# Reshaping a nanobody against a bacterial nucleotidyltransferase domain-containing protein

The surface this nanobody covers runs along a helix, through the loop that follows it and onto a neighbouring strand, with a further loop at its edge. It belongs to a bacterial nucleotidyltransferase domain-containing protein and mixes aromatic, aliphatic and polar side chains. Every structure and every effect on binding described here comes from computation rather than experiment.

Target sequence: MLTGSDQKLILELKRRVQKAAGDRLQSLVAYGSRAWGGAGPDSDLDVAAIIQGLTPELETALQEAAYQVMWDHDFSPLISLKVFDAKNFAAFQEQGFSFYRKVAREGISL

Starting nanobody: QVQLVESGGGLVQVGGSLRLSCVVSGSDFSKAAVGWYRQAPGKRREMVADIQSYGDTKYAGSVKGRFTISRDNAKKTSYLQMNNVKPEDTGVYYCRLFSNGFYWGQGTQVTVSS

Predicted starting complex, target first:
Amino acid sequence: MLTGSDQKLILELKRRVQKAAGDRLQSLVAYGSRAWGGAGPDSDLDVAAIIQGLTPELETALQEAAYQVMWDHDFSPLISLKVFDAKNFAAFQEQGFSFYRKVAREGISL
Amino acid sequence: QVQLVESGGGLVQVGGSLRLSCVVSGSDFSKAAVGWYRQAPGKRREMVADIQSYGDTKYAGSVKGRFTISRDNAKKTSYLQMNNVKPEDTGVYYCRLFSNGFYWGQGTQVTVSS
């Protein structure tokens, strides 16, 4: 379950990711135990960023954004940001790979 | 392939000192941030200290004033100096590298004995 403190951290994450990615940000999705329940207070916040035209430089910028959010929040919780190219994500979802399908179907849009 | 190898763990008496090392390969260490985390049995992993590439540091309140994180970019190594150790410092210590993503070491055991 995303808590009130998770939502404050998520708003900051979204702000920094949006600034770095601009129009390339297709979606930002929480998944895993904090999103779907069963998480303890020290569980990671699992986030997927789906990016149109992903480059190594943009991926670095997005990971730096997540790191800075963690720094500002004393690394509690940790953020596990996975960054995907939108075409690749769609292709793996179409091929039926369970992770991609579950994130797309059951993830919490941020 | 990025690899992180922790060393320096072991048995240390209460009030004693221990220095952990994390040697990193396969990344541009000088631009990376390094963190140290620990996990005691039955507890969740917690942050101990973090050092940014340009030297700024943060510490968990429970270790501030006793532990010091440092880095040596020439040796691609981060150190965690643990002074005045307490029983609650017992656990597996992991280093974590932030360099275009997060990479974790396998951990080194620290056991504080009375």

Residues are numbered sequentially along each chain, not by an antibody scheme. Each variant is built on, and compared with, the best design so far, called the template. All mutations are in the nanobody.

## Aspartate 56 to tyrosine, asparagine 100 to threonine

What follows from changing aspartate 56 to tyrosine in CDR2 and asparagine 100 to threonine in CDR3? The pair is predicted to be harmless, and the template stays. Tyr56 lies against the target's Trp71, as the aspartate does. Thr100 only grazes the target's Thr60, where the asparagine packs, and the nanobody's Phe98 loses touch with the target's Gln63.

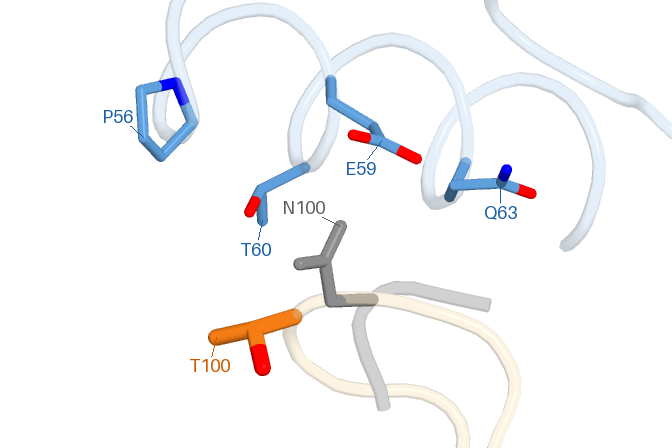
Asparagine 100 to threonine near the target's Glu59, Thr60 and Gln63, with the old side chain gray, the new one orange and target residues blue. Only one of the repeated predictions is pictured each time, with dashes for its possible hydrogen bonds; the text follows the consensus of the predictions, so the two can differ.

## Aspartate 56 to isoleucine, lysine 58 to serine

How does CDR2 take aspartate 56 to isoleucine together with lysine 58 to serine? Predicted affinity falls sharply. In the template, Lys58 rests on the target's Trp71, hydrogen-bonds to its backbone and forms a salt bridge with the target's Asp74. Serine is uncharged and probably too short for that role. However, the variant has no reliable pose, and Ile56 may share the blame.

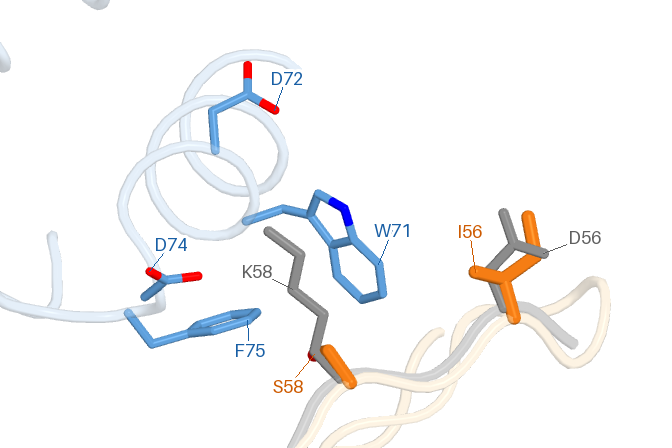
Lysine 58 to serine and aspartate 56 to isoleucine, laid onto the earlier pose near the target's Trp71 and Asp74.

## Lysine 58 to arginine

What about lysine 58 to arginine alone? Computed binding goes down steeply, and the nanobody cannot be placed with confidence. Arginine keeps the positive charge, so charge is evidently not enough. Its broad, flat tip may fit poorly where lysine's compact amine reaches both the target's Asp74 and the backbone of Trp71.

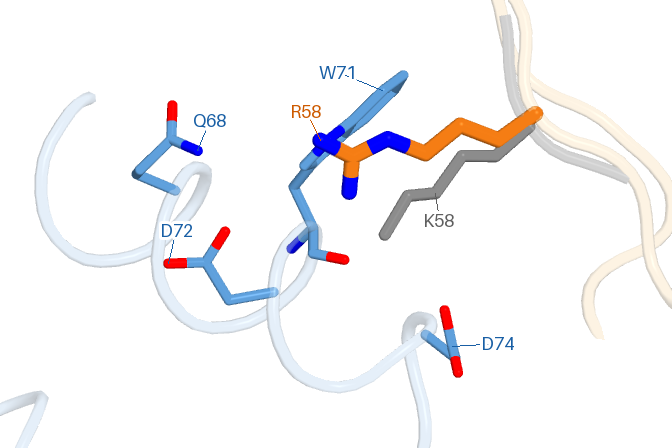
Lysine 58 to arginine, laid onto the earlier pose near the target's Trp71, Asp72 and Asp74.

## Serine 99 to alanine

Does serine 99 to alanine, in CDR3, make a difference? The variant scores level with the template and is not kept. Neither residue contacts the target consistently, so the hydroxyl seems dispensable.

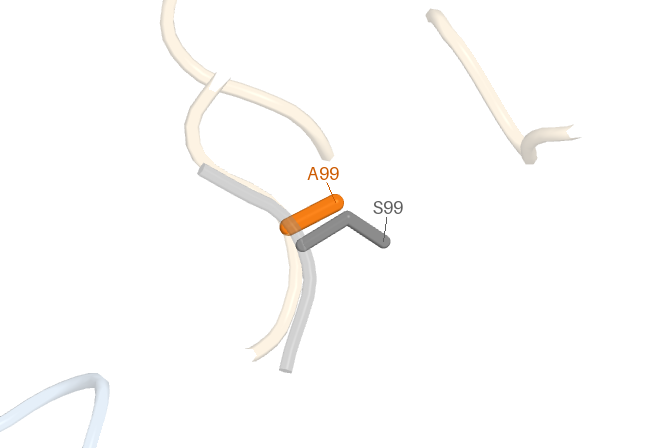
Serine 99 to alanine, with no target residue close enough to draw.

## Aspartate 50 to tyrosine, asparagine 100 to aspartate

How does aspartate 50 to tyrosine in CDR2 fare with asparagine 100 to aspartate in CDR3? The pair comes out far behind in the prediction, with no dependable pose. The template's Asp50 hydrogen-bonds to the target's Tyr67 and nestles among Tyr67, Trp71 and Phe75, while Asn100 rests on the target's Thr60. Added bulk at the first site or added charge at the second could be responsible.

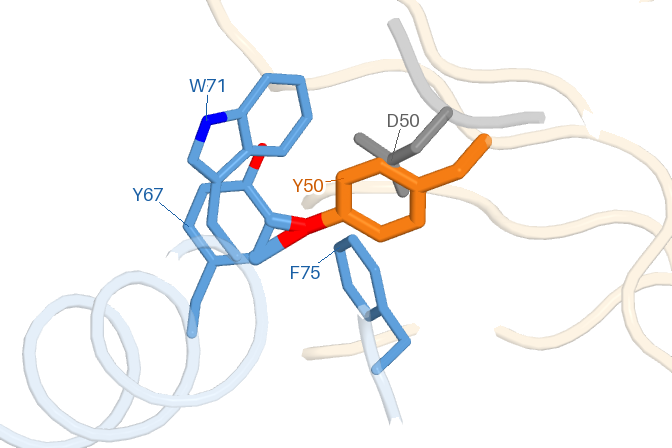
Aspartate 50 to tyrosine beside the target's Tyr67, Trp71 and Phe75.

## Phenylalanine 98 to glutamine

What does phenylalanine 98 to glutamine do in CDR3? Predicted affinity holds steady, and the template is unchanged. Phenylalanine lies across Gln63, Glu64 and Tyr67 of the target helix, whereas glutamine keeps only Tyr67. The ring's wider reach apparently adds little here.

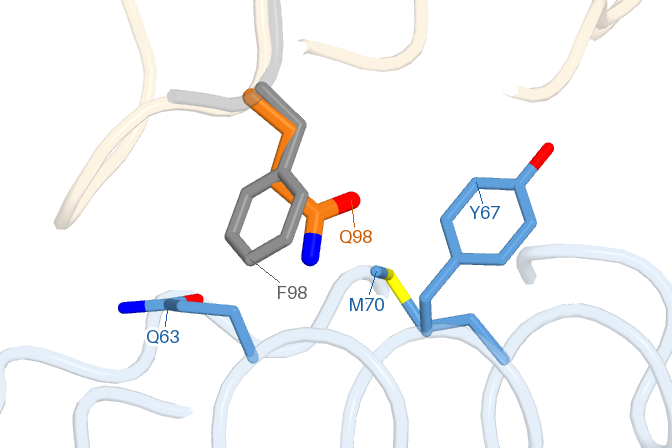
Phenylalanine 98 to glutamine near the target's Gln63, Tyr67 and Met70, with the old binder laid onto the new pose.

## Aspartate 50 to tyrosine

And aspartate 50 to tyrosine by itself? It is predicted to be very harmful, so this mutation alone could account for the earlier pair's result. No convincing pose emerges. The target's Tyr67, Trp71 and Phe75 might seem to invite another ring, but the space is probably too tight, and the carboxylate that bonds to Tyr67 is gone.

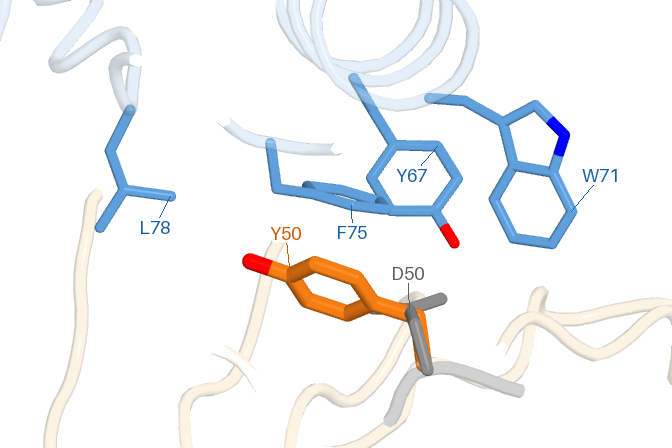
Aspartate 50 to tyrosine among the target's Tyr67, Trp71, Phe75 and Leu78.

## Lysine 31 to leucine, aspartate 50 to glutamate

What comes of lysine 31 to leucine in CDR1 with aspartate 50 to glutamate? Computed binding goes up, and this variant becomes the template. Glu50 keeps the hydrogen bond to the target's Tyr67 and the same aromatic neighbours, while position 31 has no steady contact before or after. Glutamate's extra length may ease the bond's geometry, but the contacts do not explain the gain, and neither mutation is tested alone.

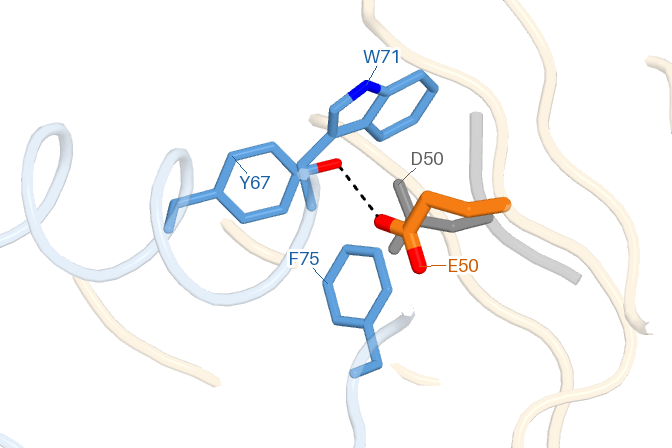
Aspartate 50 to glutamate beside the target's Tyr67, Trp71 and Phe75.

## Serine 99 to alanine, phenylalanine 102 to leucine

How does CDR3 respond to serine 99 to alanine plus phenylalanine 102 to leucine? The variant scores above the template, and both mutations are carried forward. Phe102 leans on Met70 in the target helix, whereas Leu102 meets Leu78, just before the target strand. Position 99 still has no steady contact. Since Ala99 was neutral on the earlier template, leucine's fit is the likelier cause, though it is not isolated.

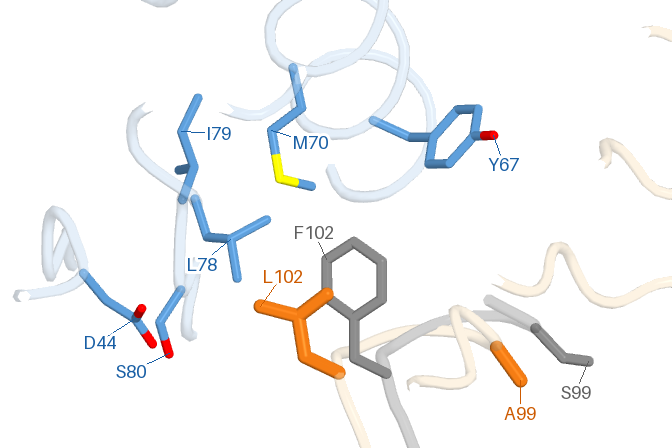
Phenylalanine 102 to leucine and serine 99 to alanine, with the target's Met70, Leu78, Ile79 and Ser80.

## Leucine 102 to alanine

What is the effect of leucine 102 to alanine? Predicted affinity falls, so leucine stays. Alanine loses the contact with the target's Leu78 and finds no other, which suggests that this site needs enough hydrophobic bulk to bridge the gap. The nanobody's Asp56 picks up contact with the target's Trp71 without making up the loss.

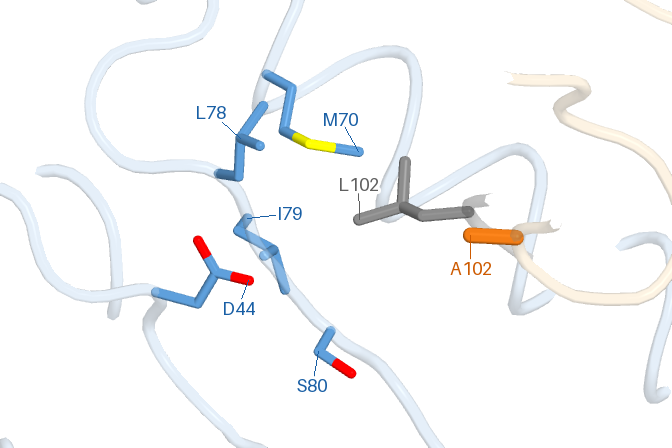
Leucine 102 to alanine near the target's Met70, Leu78 and Ser80.

## Glutamate 50 to tyrosine

How does glutamate 50 to tyrosine fare on this template? It scores far below it, again without a trustworthy pose. As with aspartate, the likely reason is that a bulky ring replaces an acid that fits among the target's aromatic residues and hydrogen-bonds to Tyr67.

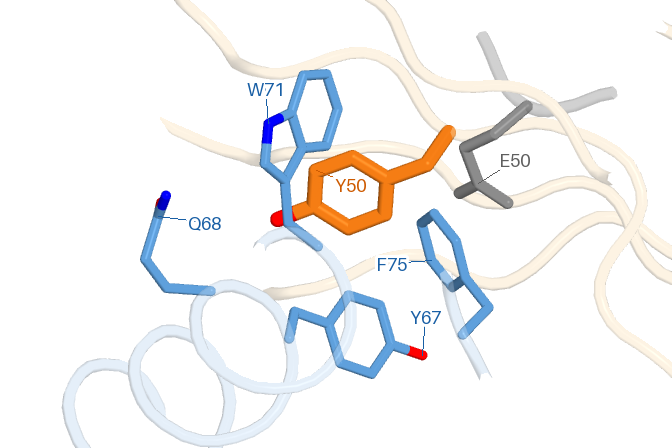
Glutamate 50 to tyrosine among the target's Tyr67, Trp71 and Phe75.

## Phenylalanine 98 to glutamine

What does phenylalanine 98 to glutamine do in the present setting? It is predicted to be helpful and joins the template. Phenylalanine packs against the target's Gln63, Tyr67 and Met70. Glutamine stays against Tyr67, and its amide hydrogen-bonds to both the side chain and backbone of Gln63.

The nanobody's Asn100 and the backbone of Ala99 now bond to Gln63 too, and Asn100 reaches the target's Lys82, although Glu50 loses contact with Trp71. The same mutation was neutral on the starting design, so the intervening changes probably let CDR3 settle where these bonds can form.

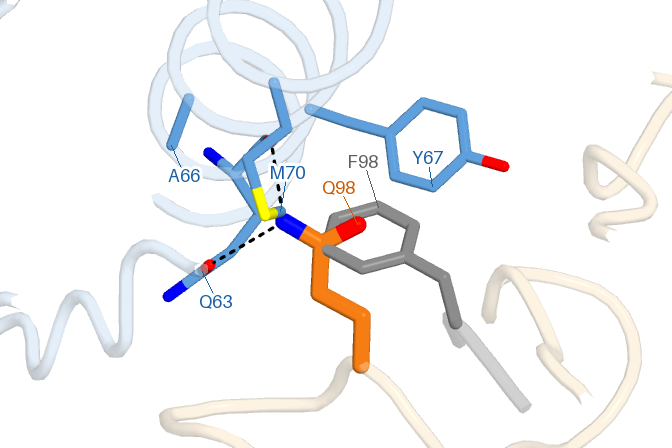
Phenylalanine 98 to glutamine beside the target's Gln63, Tyr67 and Met70.

## Glutamate 50 to aspartate, arginine 96 to leucine

What happens with glutamate 50 to aspartate and, at the base of CDR3, arginine 96 to leucine? Computed binding drops a long way. Asp50 keeps glutamate's contacts, and Leu96 packs against the target's Leu78, where arginine only brushes Tyr67, Phe75 and Leu78.

The losses lie further along CDR3: Gln98 no longer bonds to the target's Gln63, and Asn100 leaves Lys82 and gains a bond to Glu59. Arg96 may help hold the loop in place, but the shorter acid could also contribute.

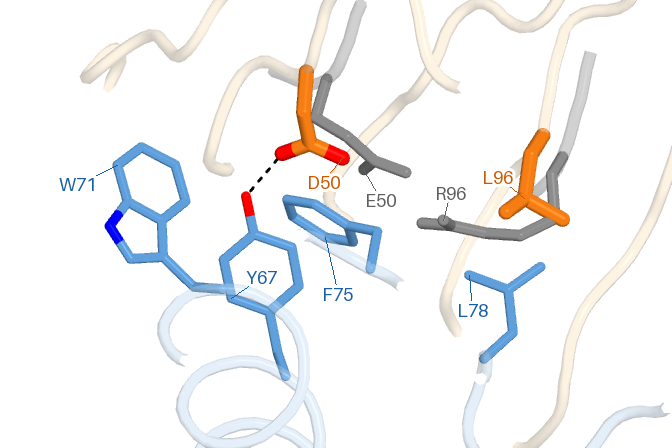
Glutamate 50 to aspartate and arginine 96 to leucine near the target's Tyr67, Phe75 and Leu78.

## Glutamine 52 to serine

Does glutamine 52 to serine, in CDR2, matter? The variant comes out ahead in the prediction and becomes the template. Both residues sit against the target's Tyr67, so the contacts offer no clear explanation. A smaller, less flexible side chain may be easier to accommodate beside the ring.

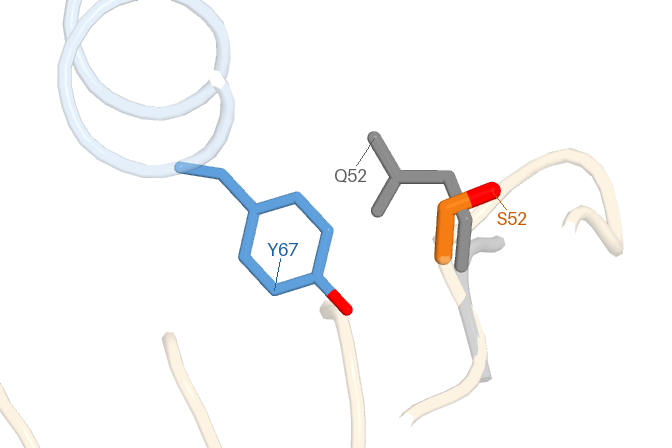
Glutamine 52 to serine next to the target's Tyr67.

## Threonine 57 to proline

What about threonine 57 to proline, also in CDR2? It is predicted to be harmless but is not adopted. Both residues merely skim the target's Trp71, so the more rigid proline seems to be tolerated at this margin. The nanobody's Gln98 loses its bond to the target's Gln63 side chain at no evident cost.

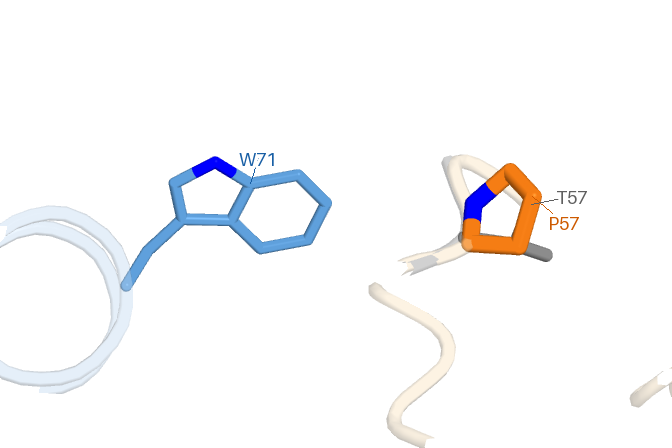
Threonine 57 to proline near the target's Trp71.

## Aspartate 56 to threonine, leucine 102 to phenylalanine

How do aspartate 56 to threonine and leucine 102 to phenylalanine work together? Predicted affinity falls, and the template stands. Position 56 hardly meets the target's Trp71 either way. Leu102 by now lies along the target's Leu78, Ile79 and Ser80, with a backbone hydrogen bond to Ser80.

Phenylalanine spreads further, to Asp44 and Met70, but loses that bond, and Gln98 loses its bond to the target's Gln63 side chain. The ring may nudge CDR3 out of position, although threonine's share is unknown.

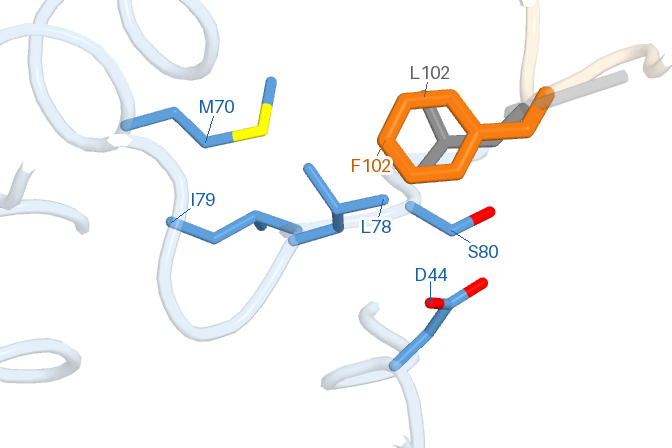
Leucine 102 to phenylalanine among the target's Asp44, Met70, Leu78, Ile79 and Ser80.

## Leucine 31 to tyrosine

What does leucine 31 to tyrosine bring to CDR1? Computed binding is essentially unchanged, and leucine stays. Tyrosine packs against the target's Thr60, which leucine only grazes, and the nanobody's Tyr54 gains contact with the target's Glu64. Extra contact at this edge seems to count for little.

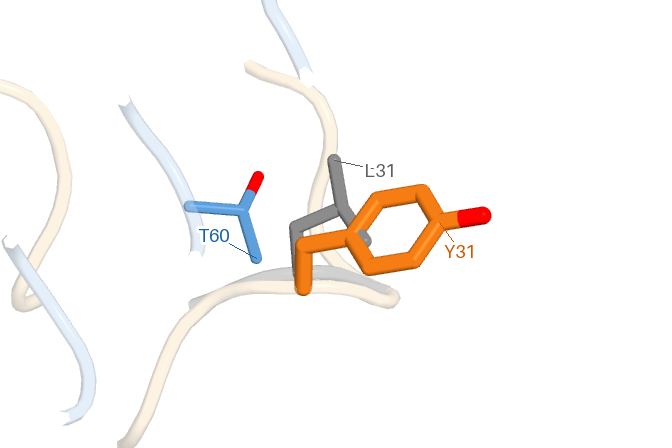
Leucine 31 to tyrosine beside the target's Thr60.

## What this target wants from a binder

The best design overall is the template made by glutamine 52 to serine. It carries Leu31, Glu50, Ser52, Gln98, Ala99 and Leu102, scores far above the starting nanobody and has a confidently predicted interface.

Final nanobody: QVQLVESGGGLVQVGGSLRLSCVVSGSDFSLAAVGWYRQAPGKRREMVAEISSYGDTKYAGSVKGRFTISRDNAKKTSYLQMNNVKPEDTGVYYCRLQANGLYWGQGTQVTVSS

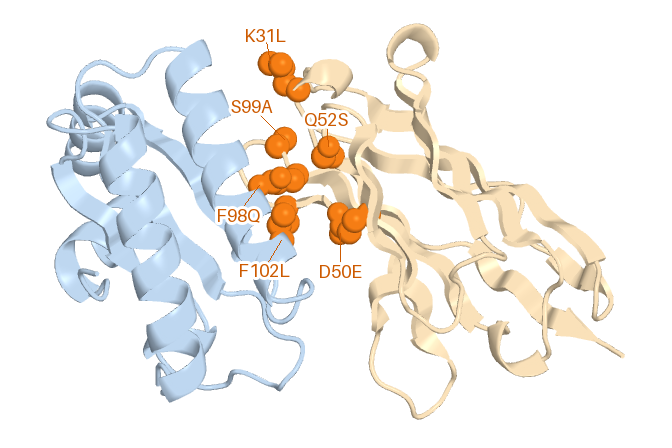
The final complex, with the target pale blue, the nanobody pale orange and side chains that differ from the start as orange spheres.

Around the target's Tyr67, Trp71 and Phe75, the predictions favor an acid at nanobody position 50 that bonds to Tyr67, with a small serine at 52. They also favor lysine at 58, reaching the target's Trp71 and Asp74. The nanobody's Ala33 and framework residues Tyr37, Arg44, Met47 and Trp104 supply further packing, though none was varied.

In CDR3, they favor polar partners for the target's Gln63, with glutamine at 98 supported by Asn100 and the backbone of Ala99. A medium-sized aliphatic residue suits position 102, where leucine covers the target's Leu78. The backbones of Gly101 and Leu102 bond to Leu81 and Ser80 on the target strand.

The predictions argue against tyrosine at 50, arginine at 58 and alanine at 102. Serine at 58, leucine at 96 and a return to phenylalanine at 102 are also suspect, though each lost ground only as part of a pair. Positions 31 and 57 appear more forgiving. More contact alone does not reliably raise predicted affinity, and a mutation that is neutral on one template can help on another.